# Side-chain replacements in a nanobody against an OmpA family protein

The target is an OmpA family protein from Pseudomonadota, possibly a single domain of it.

Target sequence: MSSIEAIKSELGATETARGTLVALPGDVLFDFDKADIRPSARPILAKLAQLIESEKPGSISIEGHTDSKGDESYNDRLSLARARAVRDFLKDVHQVPGDTMKATGLGEDRPTAPNANPDGSDDEQGRQQNRRVEIVLGDG

Starting nanobody, numbered sequentially along the chain: EVQLVESGGGQVETGGSLRLSCQASGSTSSIVLMAWFRQRPGKEREFVATIFIKSGLTTYGSSVKGRFTISRDNAKSTVYLQMNSLKPEDTAVYYCYAWQGIQSSWGQGTQVTVSS

Folding the sequences together gives this model.
């Protein structure tokens, strides 16, 4: 119906082989180096919860990503903590069933943009694009 | 393809106001949200405000809430940041940002300097 398509459009959702993908920028959801959902992000996640309620996915994958700055094991932990924070918020505040959601931390291993320019200098903008949470709504 | 051009930066005294503008061009229909970030001297780039393009939903960083207002003119593909009650701590390069789902775009930044 038009409400599902309107929510997908508002969140920039795309259809993939794994299901409906919503990617949210980490810097909008979290403060630097933190995994706590900022209060200003709650309305964003409420829209995601509306999409989940409307689409009724059989499975939800919540995947955390970092840029390449810092220690790799630290980035693995931060990305997992961020994915878990999104899962817990959806579960605790919006009553999304916990057994449908899997939180995964992918650290710096799956960039969507370069972390460095071709000359080796820092690509701050690419790094910021890599700091994200991806949510995939699948059929199971 | 989305290009972002900021304007409106400059120098202002404590307590003053400035209005920043960011005009988007290119594939603007793909933009999910636009935001302002800033980088204060010696600090990491930090979140200031965001606006969702379709709904107009706005959110703010705690240090600017109540003093800054983000808004959008959809016909002009432009977002604004109205900055009131400016403090020396607001001195920074302010960057416009657009999130297109998987991809993002940044402006070149505009300097805001708040003098005592």
């Amino acid at each position: 119906m038009s409400s599902i398509e309107a929510i997908k459009s508002e969140l920039g959702a795309t259809e993939t082989a794994r299901g409906t993908l919503v990617a949210l920028p980490g810097d909008v959801l979290f403060d630097f180096d933190k995994a706590d959902i900022r209060p200003s992000a709650r309305p964003i996640l409420a829209k995601l919860a509306q999409l989940i309620e409307s689409e009724k996915p059989g499975s939800i994958s919540i995947e955390g990503h970092t840029d390449s700055k810092g220690d790799e094991s630290y980035n693995d932990r931060l990305s997992l903590a961020r994915a878990r924070a999104v899962r817990d918020f959806l579960k605790d505040v919006h009553q999304v069933p916990g057994d449908t959601m899997k939180a995964t931390g992918l650290g710096e291993d799956r960039p969507t943009a370069p972390n460095a320019n071709p000359d080796g200098s820092d690509d701050e903008q690419g790094r910021q694009q890599n700091r994200r949470v991806e949510i995939v709504l699948g059929d199971g | 393809e989305v290009q972002l051009v900021e304007s409106g930066g400059g120098q202002v005294e404590t307590g003053g106001s400035l209005r920043l503008s960011c005009q988007a061009s290119g594939s603007t229909s793909s933009i999910v949200l636009m935001a302002w970030f800033r980088q204060r001297p010696g600090k990491e780039r930090e979140f200031v405000a965001t606006i969702f393009i379709k709904s107009g939903l706005t959110t703010y960083g705690s240090s600017v809430k109540g003093r800054f207002t983000i808004s959008r003119d959809n016909a002009k593909s432009t977002v604004y940041l109205q900055m009131n009650s400016l403090k020396p701590e607001d001195t920074a390069v302010y960057y416009c940002y657009a999130w297109q789902g998987i991809q993002s775009s940044w402006g070149q930044g505009t300097q805001v300097t708040v003098s005592s």

All structures and binding outcomes here are computed, and none has been checked by experiment.

## Contacts in CDR2 and CDR3

Round 1. How does a variant with L57P and I102R bind compared with the starting nanobody, the first working design?

Result: It is predicted to bind far more weakly. Originally, binder Leu57 in CDR2 rests against target Pro43, and the backbone of Ile102 in CDR3 hydrogen-bonds to target Gln129. The variant has no reliable pose. Proline restricts the backbone and arginine adds charge, but their effects cannot be separated.

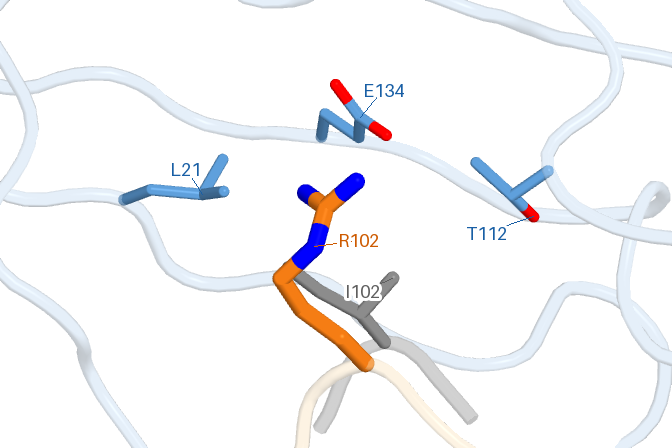
I102R, laid onto the earlier pose near target Leu21, Thr112 and Glu134, with the old side chain gray, the new one orange and target residues blue. In every panel, a dashed line is a polar contact in that particular model; the text goes by what most predictions agree on, which may be fewer bonds.

Round 2. How would W99T with I102N, both in CDR3, change the interaction?

Result: The pair is expected to weaken it. Binder Trp99 covers target Ala23, Leu24 and Pro25 and hydrogen-bonds to the Ala23 backbone. The much smaller threonine makes no lasting contact, and the pose shifts. Asn102 keeps the backbone bond to target Gln129, so the missing ring is a plausible cause, though it is not tested alone.

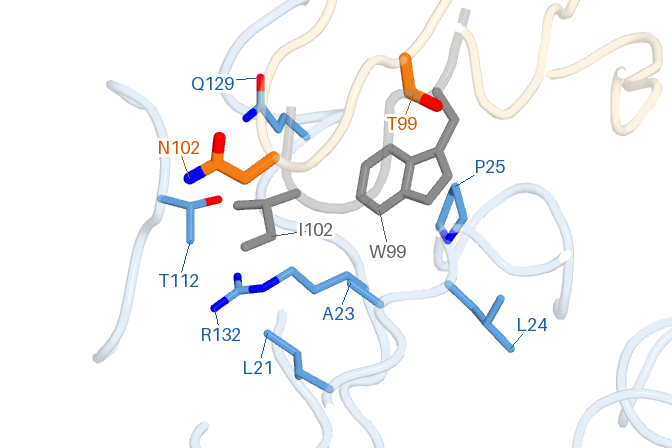
W99T and I102N with target Ala23, Leu24, Pro25 and Gln129.

Round 3. Should I expect S104G in CDR3 to boost binding?

Result: No, the prediction is essentially unchanged. Binder Ser104 only grazes target Gln125 and Gln129, and glycine similarly brushes Gln128 and Gln129. The hydroxyl seems to contribute little in this pose. The working design keeps its serine.

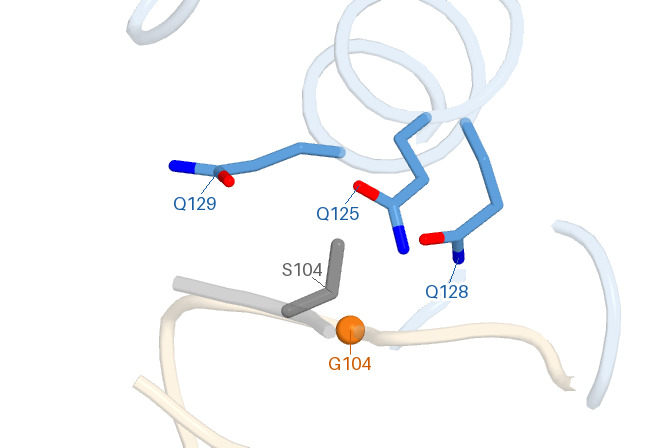
S104G with target Gln125, Gln128 and Gln129.

Round 4. True or false: the T59H variant binds less tightly than the working design.

Result: True, and the predicted drop is large. Binder Thr59 in CDR2 sits against Ser40 on a target helix, while the histidine variant finds no dependable pose. A ring may be too bulky for a spot that accommodates threonine.

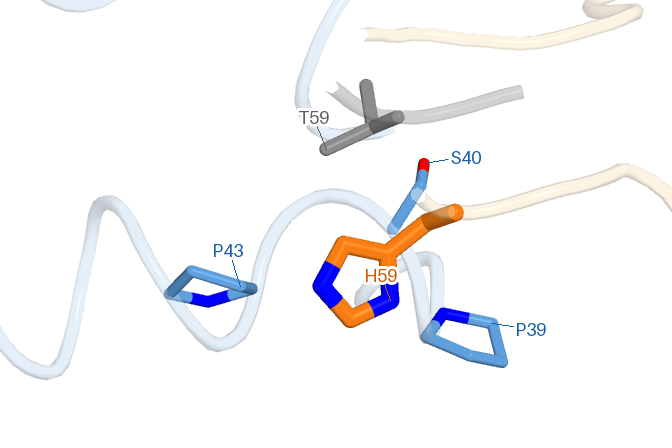
T59H with target Pro39, Ser40 and Pro43.

## The base of CDR3 and the CDR2 turn

Round 5. Suppose Y97R is introduced at the base of CDR3. What happens to binding?

Result: Predicted binding decreases. Binder Tyr97 lightly touches target Pro25, whereas arginine skims Gln125, Gln128 and Gln129. The pose moves, and binder Trp99 loses both its packing and its hydrogen bond with target Ala23. That loss may outweigh gains such as a salt bridge from binder Glu44 to target Lys69.

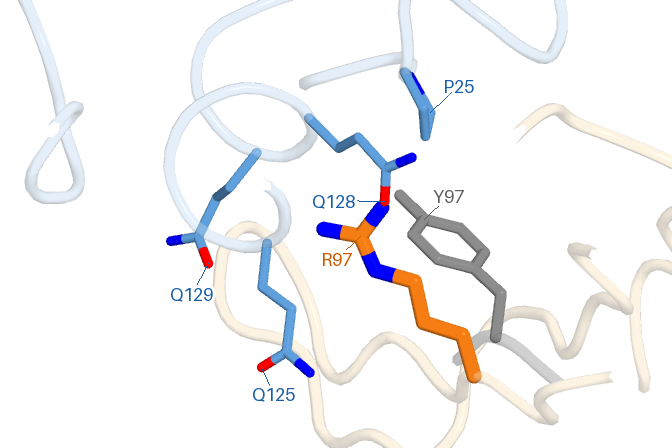
Y97R with target Pro25, Gln125, Gln128 and Gln129.

Round 6. How does a variant with S55H and Y97N compare with the working design?

Result: It is predicted to bind more tightly. Binder Ser55 in CDR2 has no steady partner, but histidine reaches Lys47 on a target helix. Asn97 only brushes target Gln128. Binder Leu33 and Phe37 gain contacts with target Pro25 and Gln128, respectively. The salt bridge from binder Glu44 to target Lys69 appears again, now with Trp99 keeping its hold. Either replacement could be responsible, and both enter the working design.

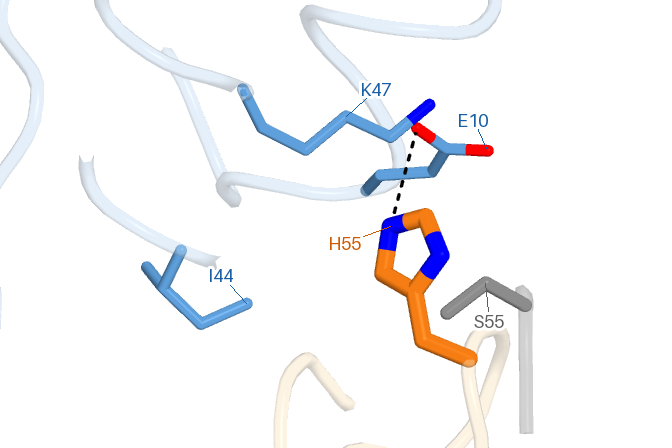
S55H with target Glu10, Ile44 and Lys47.

## CDR3 and the target's glutamines

Round 7. How would W99P with I102L change the interaction?

Result: They would greatly weaken it, according to the prediction. In the working design, binder Trp99 spans target Ala23 to Pro25 and reaches Gln129, which also bonds to the backbone of binder Ile102. The variant has no credible pose. Leucine is the milder change, while proline removes the ring and constrains the loop, making it the likelier but unproven cause.

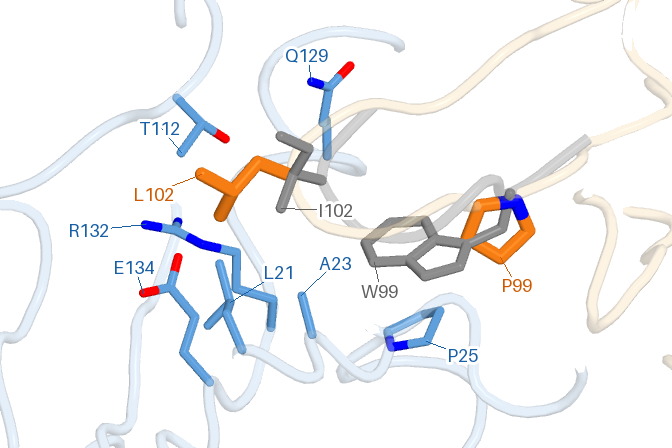
W99P and I102L with target Leu21, Ala23, Pro25, Gln129 and Arg132.

Round 8. Should I expect S104F to boost binding?

Result: No, expect a steep decline in predicted binding. In the current working design, binder Ser104 hydrogen-bonds to target Gln129 through both backbone and side chain. Phenylalanine trades those bonds for packing against target Pro25, Gln128 and Gln129. Binder Leu33 also loses target Pro25, and Trp99 loses Gln129. Since glycine was tolerated earlier, crowding may matter more than the missing hydroxyl.

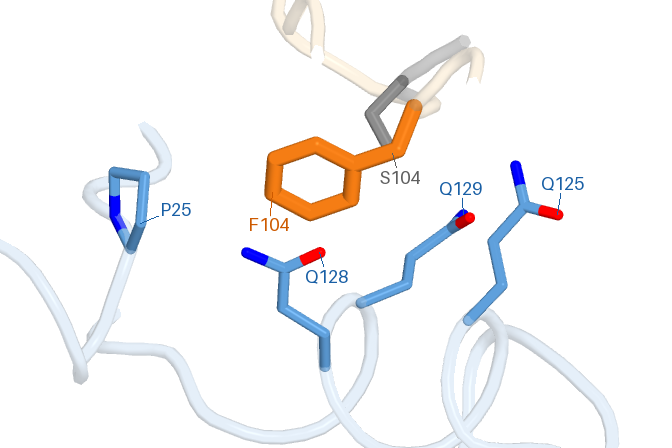
S104F with target Pro25, Gln125, Gln128 and Gln129.

Round 9. True or false: a variant with L33I and S104P binds less tightly than the working design.

Result: True, it is modelled as binding far less tightly. In CDR1, binder Ile33 meets target Pro25 just as leucine does. Binder Pro104 still touches target Gln129 but gives up serine's bonds to it, forming a backbone bond to Gln125 instead. Binder Trp99 also stops packing against target Ala23. The contacts point toward proline disturbing CDR3, although L33I may contribute.

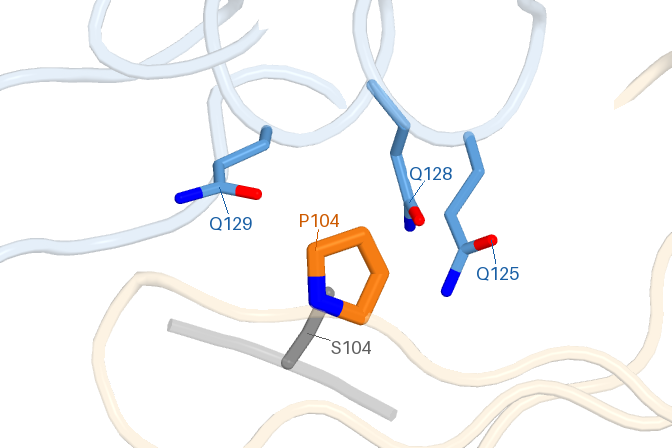
S104P with target Gln125, Gln128 and Gln129.

Round 10. Suppose I102M and Q103R are introduced together. What happens to binding?

Result: Predicted binding increases. Binder Met102 preserves the backbone bond to target Gln129 and adds packing against Thr112 and Glu134, a reach that may reflect its long, flexible side chain. Binder Arg103, like the glutamine before it, scarcely meets target Gln129. Binder Trp99 gains target Arg132, and Phe52 gains target Leu24. Methionine has the more visible role, but neither change is isolated. Both join the working design.

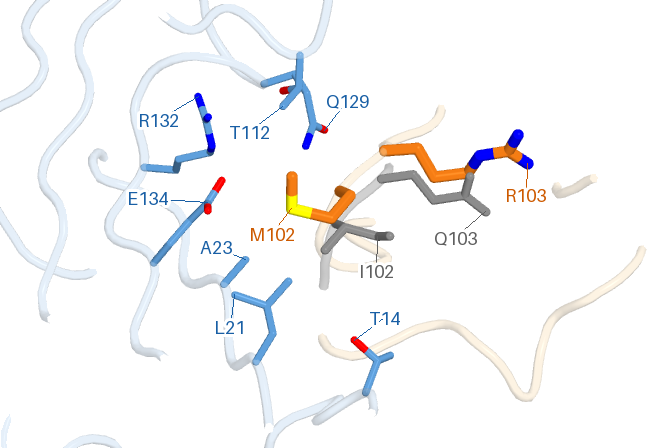
I102M and Q103R with target Leu21, Thr112, Gln129 and Glu134.

## The central face across the three CDRs

Round 11. How does the F52N variant bind compared with the working design?

Result: It is expected to bind much more weakly. Binder Phe52 in CDR2 lies against target Leu24 and Ile44, both hydrophobic. With asparagine, no convincing pose emerges. A small polar amide is probably a poor substitute for a ring covering this greasy patch.

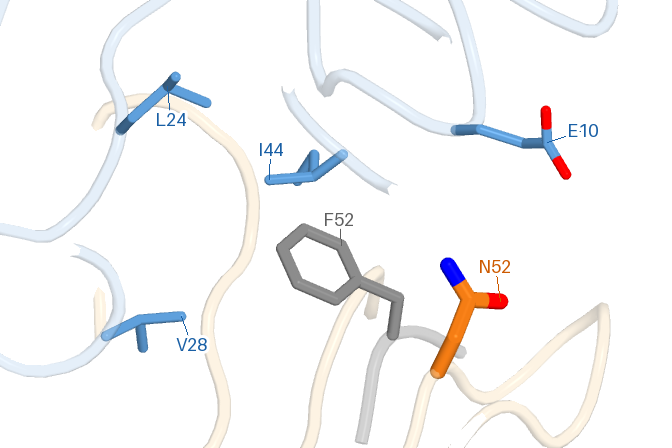
F52N with target Glu10, Leu24, Val28 and Ile44.

Round 12. How would W99Y change the interaction?

Result: It would sharply weaken the modelled interaction. Binder Tyr99 retains the hydrogen bond to the target's Ala23 backbone and the packing on Ala23 and Pro25. However, it misses target Leu24, Gln128, Gln129 and Arg132, all of which tryptophan reaches. The backbone bond from binder Gly101 to target Gln129 also disappears. This single change suggests that the site needs tryptophan's broad double ring as well as a hydrogen-bond donor.

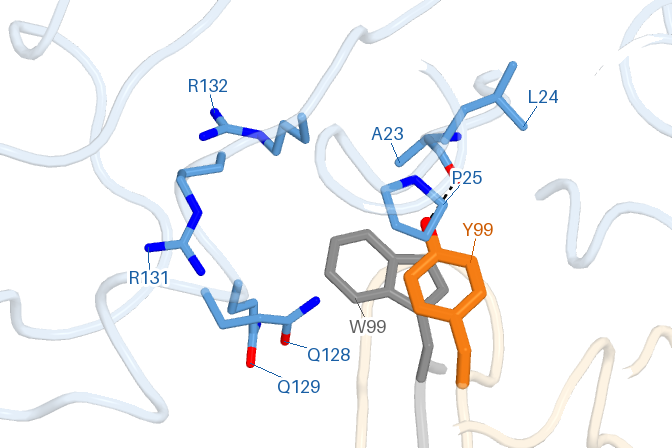
W99Y with target Ala23, Leu24, Pro25, Gln128, Gln129 and Arg132.

Round 13. Should I expect L33Y with T59W to boost binding?

Result: No, a large decline is predicted. Binder Leu33 and Thr59 sit against target Pro25 and Ser40, respectively, and enlarging both leaves no trustworthy pose. Crowding at position 59 would agree with the histidine result, but tyrosine's share is unknown.

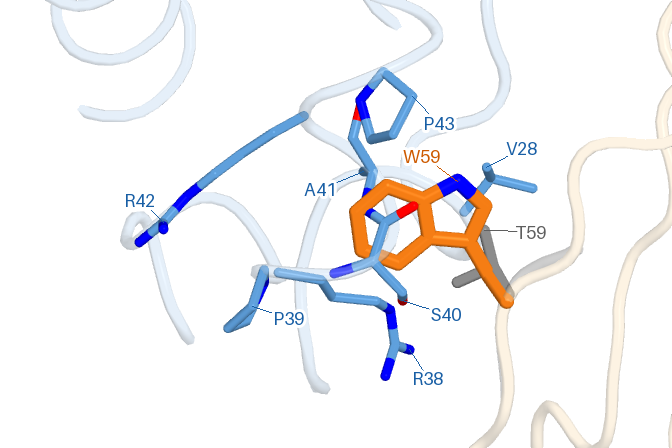
T59W, laid onto the earlier pose near target Arg38, Pro39, Ser40 and Pro43.

Round 14. True or false: a variant with W99A and S104N binds less tightly than the working design.

Result: True, by a wide margin in the prediction. Alanine removes the ring with which binder Trp99 covers target Ala23 to Pro25, while asparagine enlarges binder Ser104 where it bonds to target Gln129. No pose can be assigned with confidence. Both positions have already proved sensitive in the models, so either change might suffice.

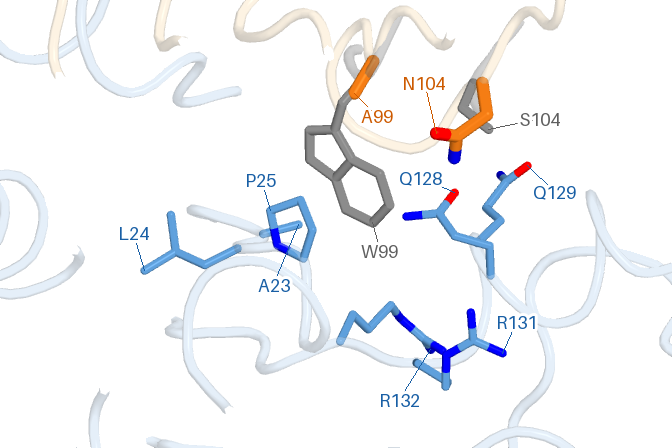
W99A and S104N with target Ala23, Leu24, Pro25, Gln128 and Gln129.

Round 15. Suppose S104D is introduced alone. What happens to binding?

Result: Predicted binding falls sharply. Binder Ser104 is hydrogen-bonded to target Gln129, whereas the aspartate variant settles into no reliable pose. Aspartate is larger and charged, and may be hard to accommodate so close to the target's helix. This fits a preference for a very small, neutral residue.

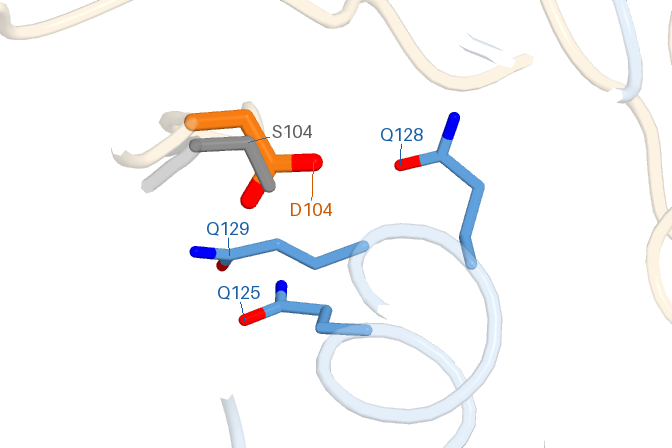
S104D with target Gln125, Gln128 and Gln129.

## CDR2 and its surroundings

Round 16. How does the H55W variant bind compared with the working design?

Result: It is predicted to bind more tightly. Binder His55 contacts target Glu10 and Lys47. Tryptophan keeps both and adds target Pro43 and Ile44. Its larger ring probably helps by covering nonpolar surface between these helices, including the carbon portions of the charged side chains. H55W is carried into the working design.

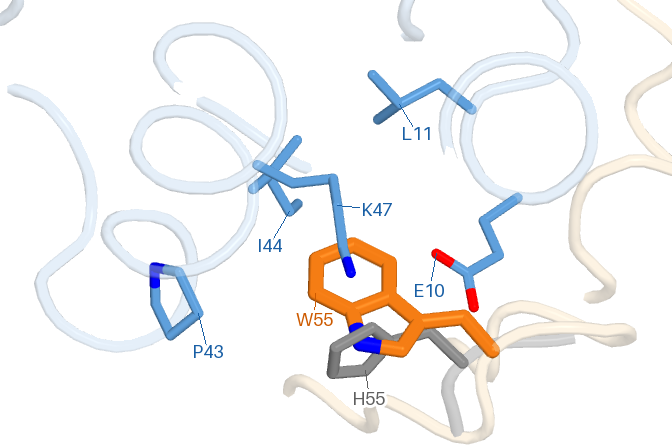
H55W with target Glu10, Leu11, Pro43, Ile44 and Lys47.

Round 17. How would T50N with N97Q change the interaction?

Result: They are expected to weaken it greatly. Binder Thr50 in CDR2 rests on target Val28, and binder Asn97 has only a glancing contact with target Gln128. The variant yields no dependable pose. Asparagine lacks threonine's methyl group, which may suit valine, and glutamine lengthens position 97. The contacts cannot show which matters more.

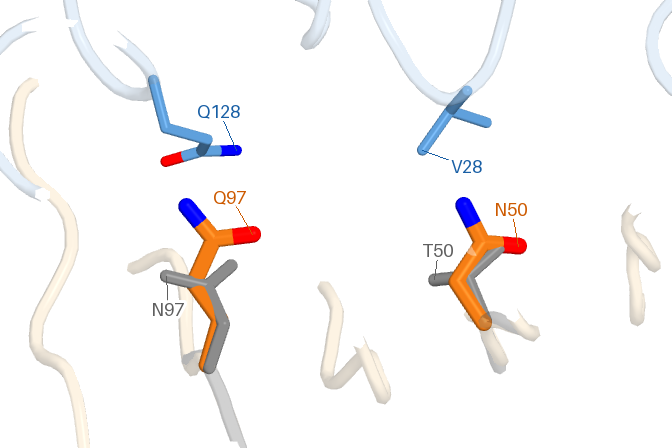
T50N and N97Q, laid onto the earlier pose with target Val28 and Gln128.

## The whole interface

The best design overall is the working design from round 16. It differs from the start by S55W, Y97N, I102M and Q103R, and is predicted to bind far better, with a confidently modelled interface.

Final sequence: EVQLVESGGGQVETGGSLRLSCQASGSTSSIVLMAWFRQRPGKEREFVATIFIKWGLTTYGSSVKGRFTISRDNAKSTVYLQMNSLKPEDTAVYYCNAWQGMRSSWGQGTQVTVSS

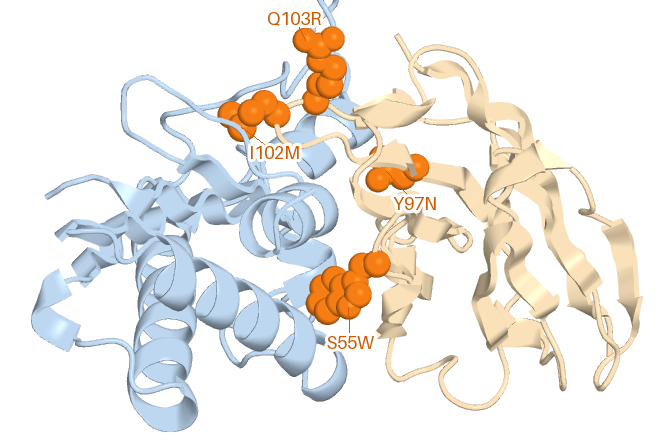
The final complex, with the target pale blue, the binder pale orange and the side chains that differ from the start shown as orange spheres.

## What this target wants from a binder

The predictions favor large aromatic side chains at three binder positions. Trp99 covers target Ala23 to Pro25, bonds to the Ala23 backbone and reaches Gln128, Gln129 and Arg132. Phe52 covers target Ile44, and Trp55 spans target Glu10, Pro43, Ile44 and Lys47. Single replacements support all three choices.

Around target Gln129, the models favor a CDR3 that can offer backbone hydrogen bonds from positions 101, 102 and 104. Position 104 does best small and neutral, with serine adding a side-chain bond. Binder Met102 extends to target Leu21, Thr112 and Glu134, although its benefit is seen only together with Arg103. Asn97 likewise arrives only as part of a pair.

Modest side chains fill out the modelled interface: binder Leu33 on target Pro25, Thr50 on Val28, Leu57 on Pro43 and Ile44, and Thr59 on Ser40. The framework, unchanged throughout, contributes salt bridges from binder Glu44 to target Lys69 and Arg127, and from binder Arg45 to target Glu124.

The predictions argue against shrinking Trp99, even to tyrosine, and against a small polar residue at 52, rings at 59, arginine at 97, and bulk or negative charge at 104. Every variant with a new proline also fares poorly, though each carries a second change. Added bulk is favored where it covers more target surface while leaving the existing contacts in place.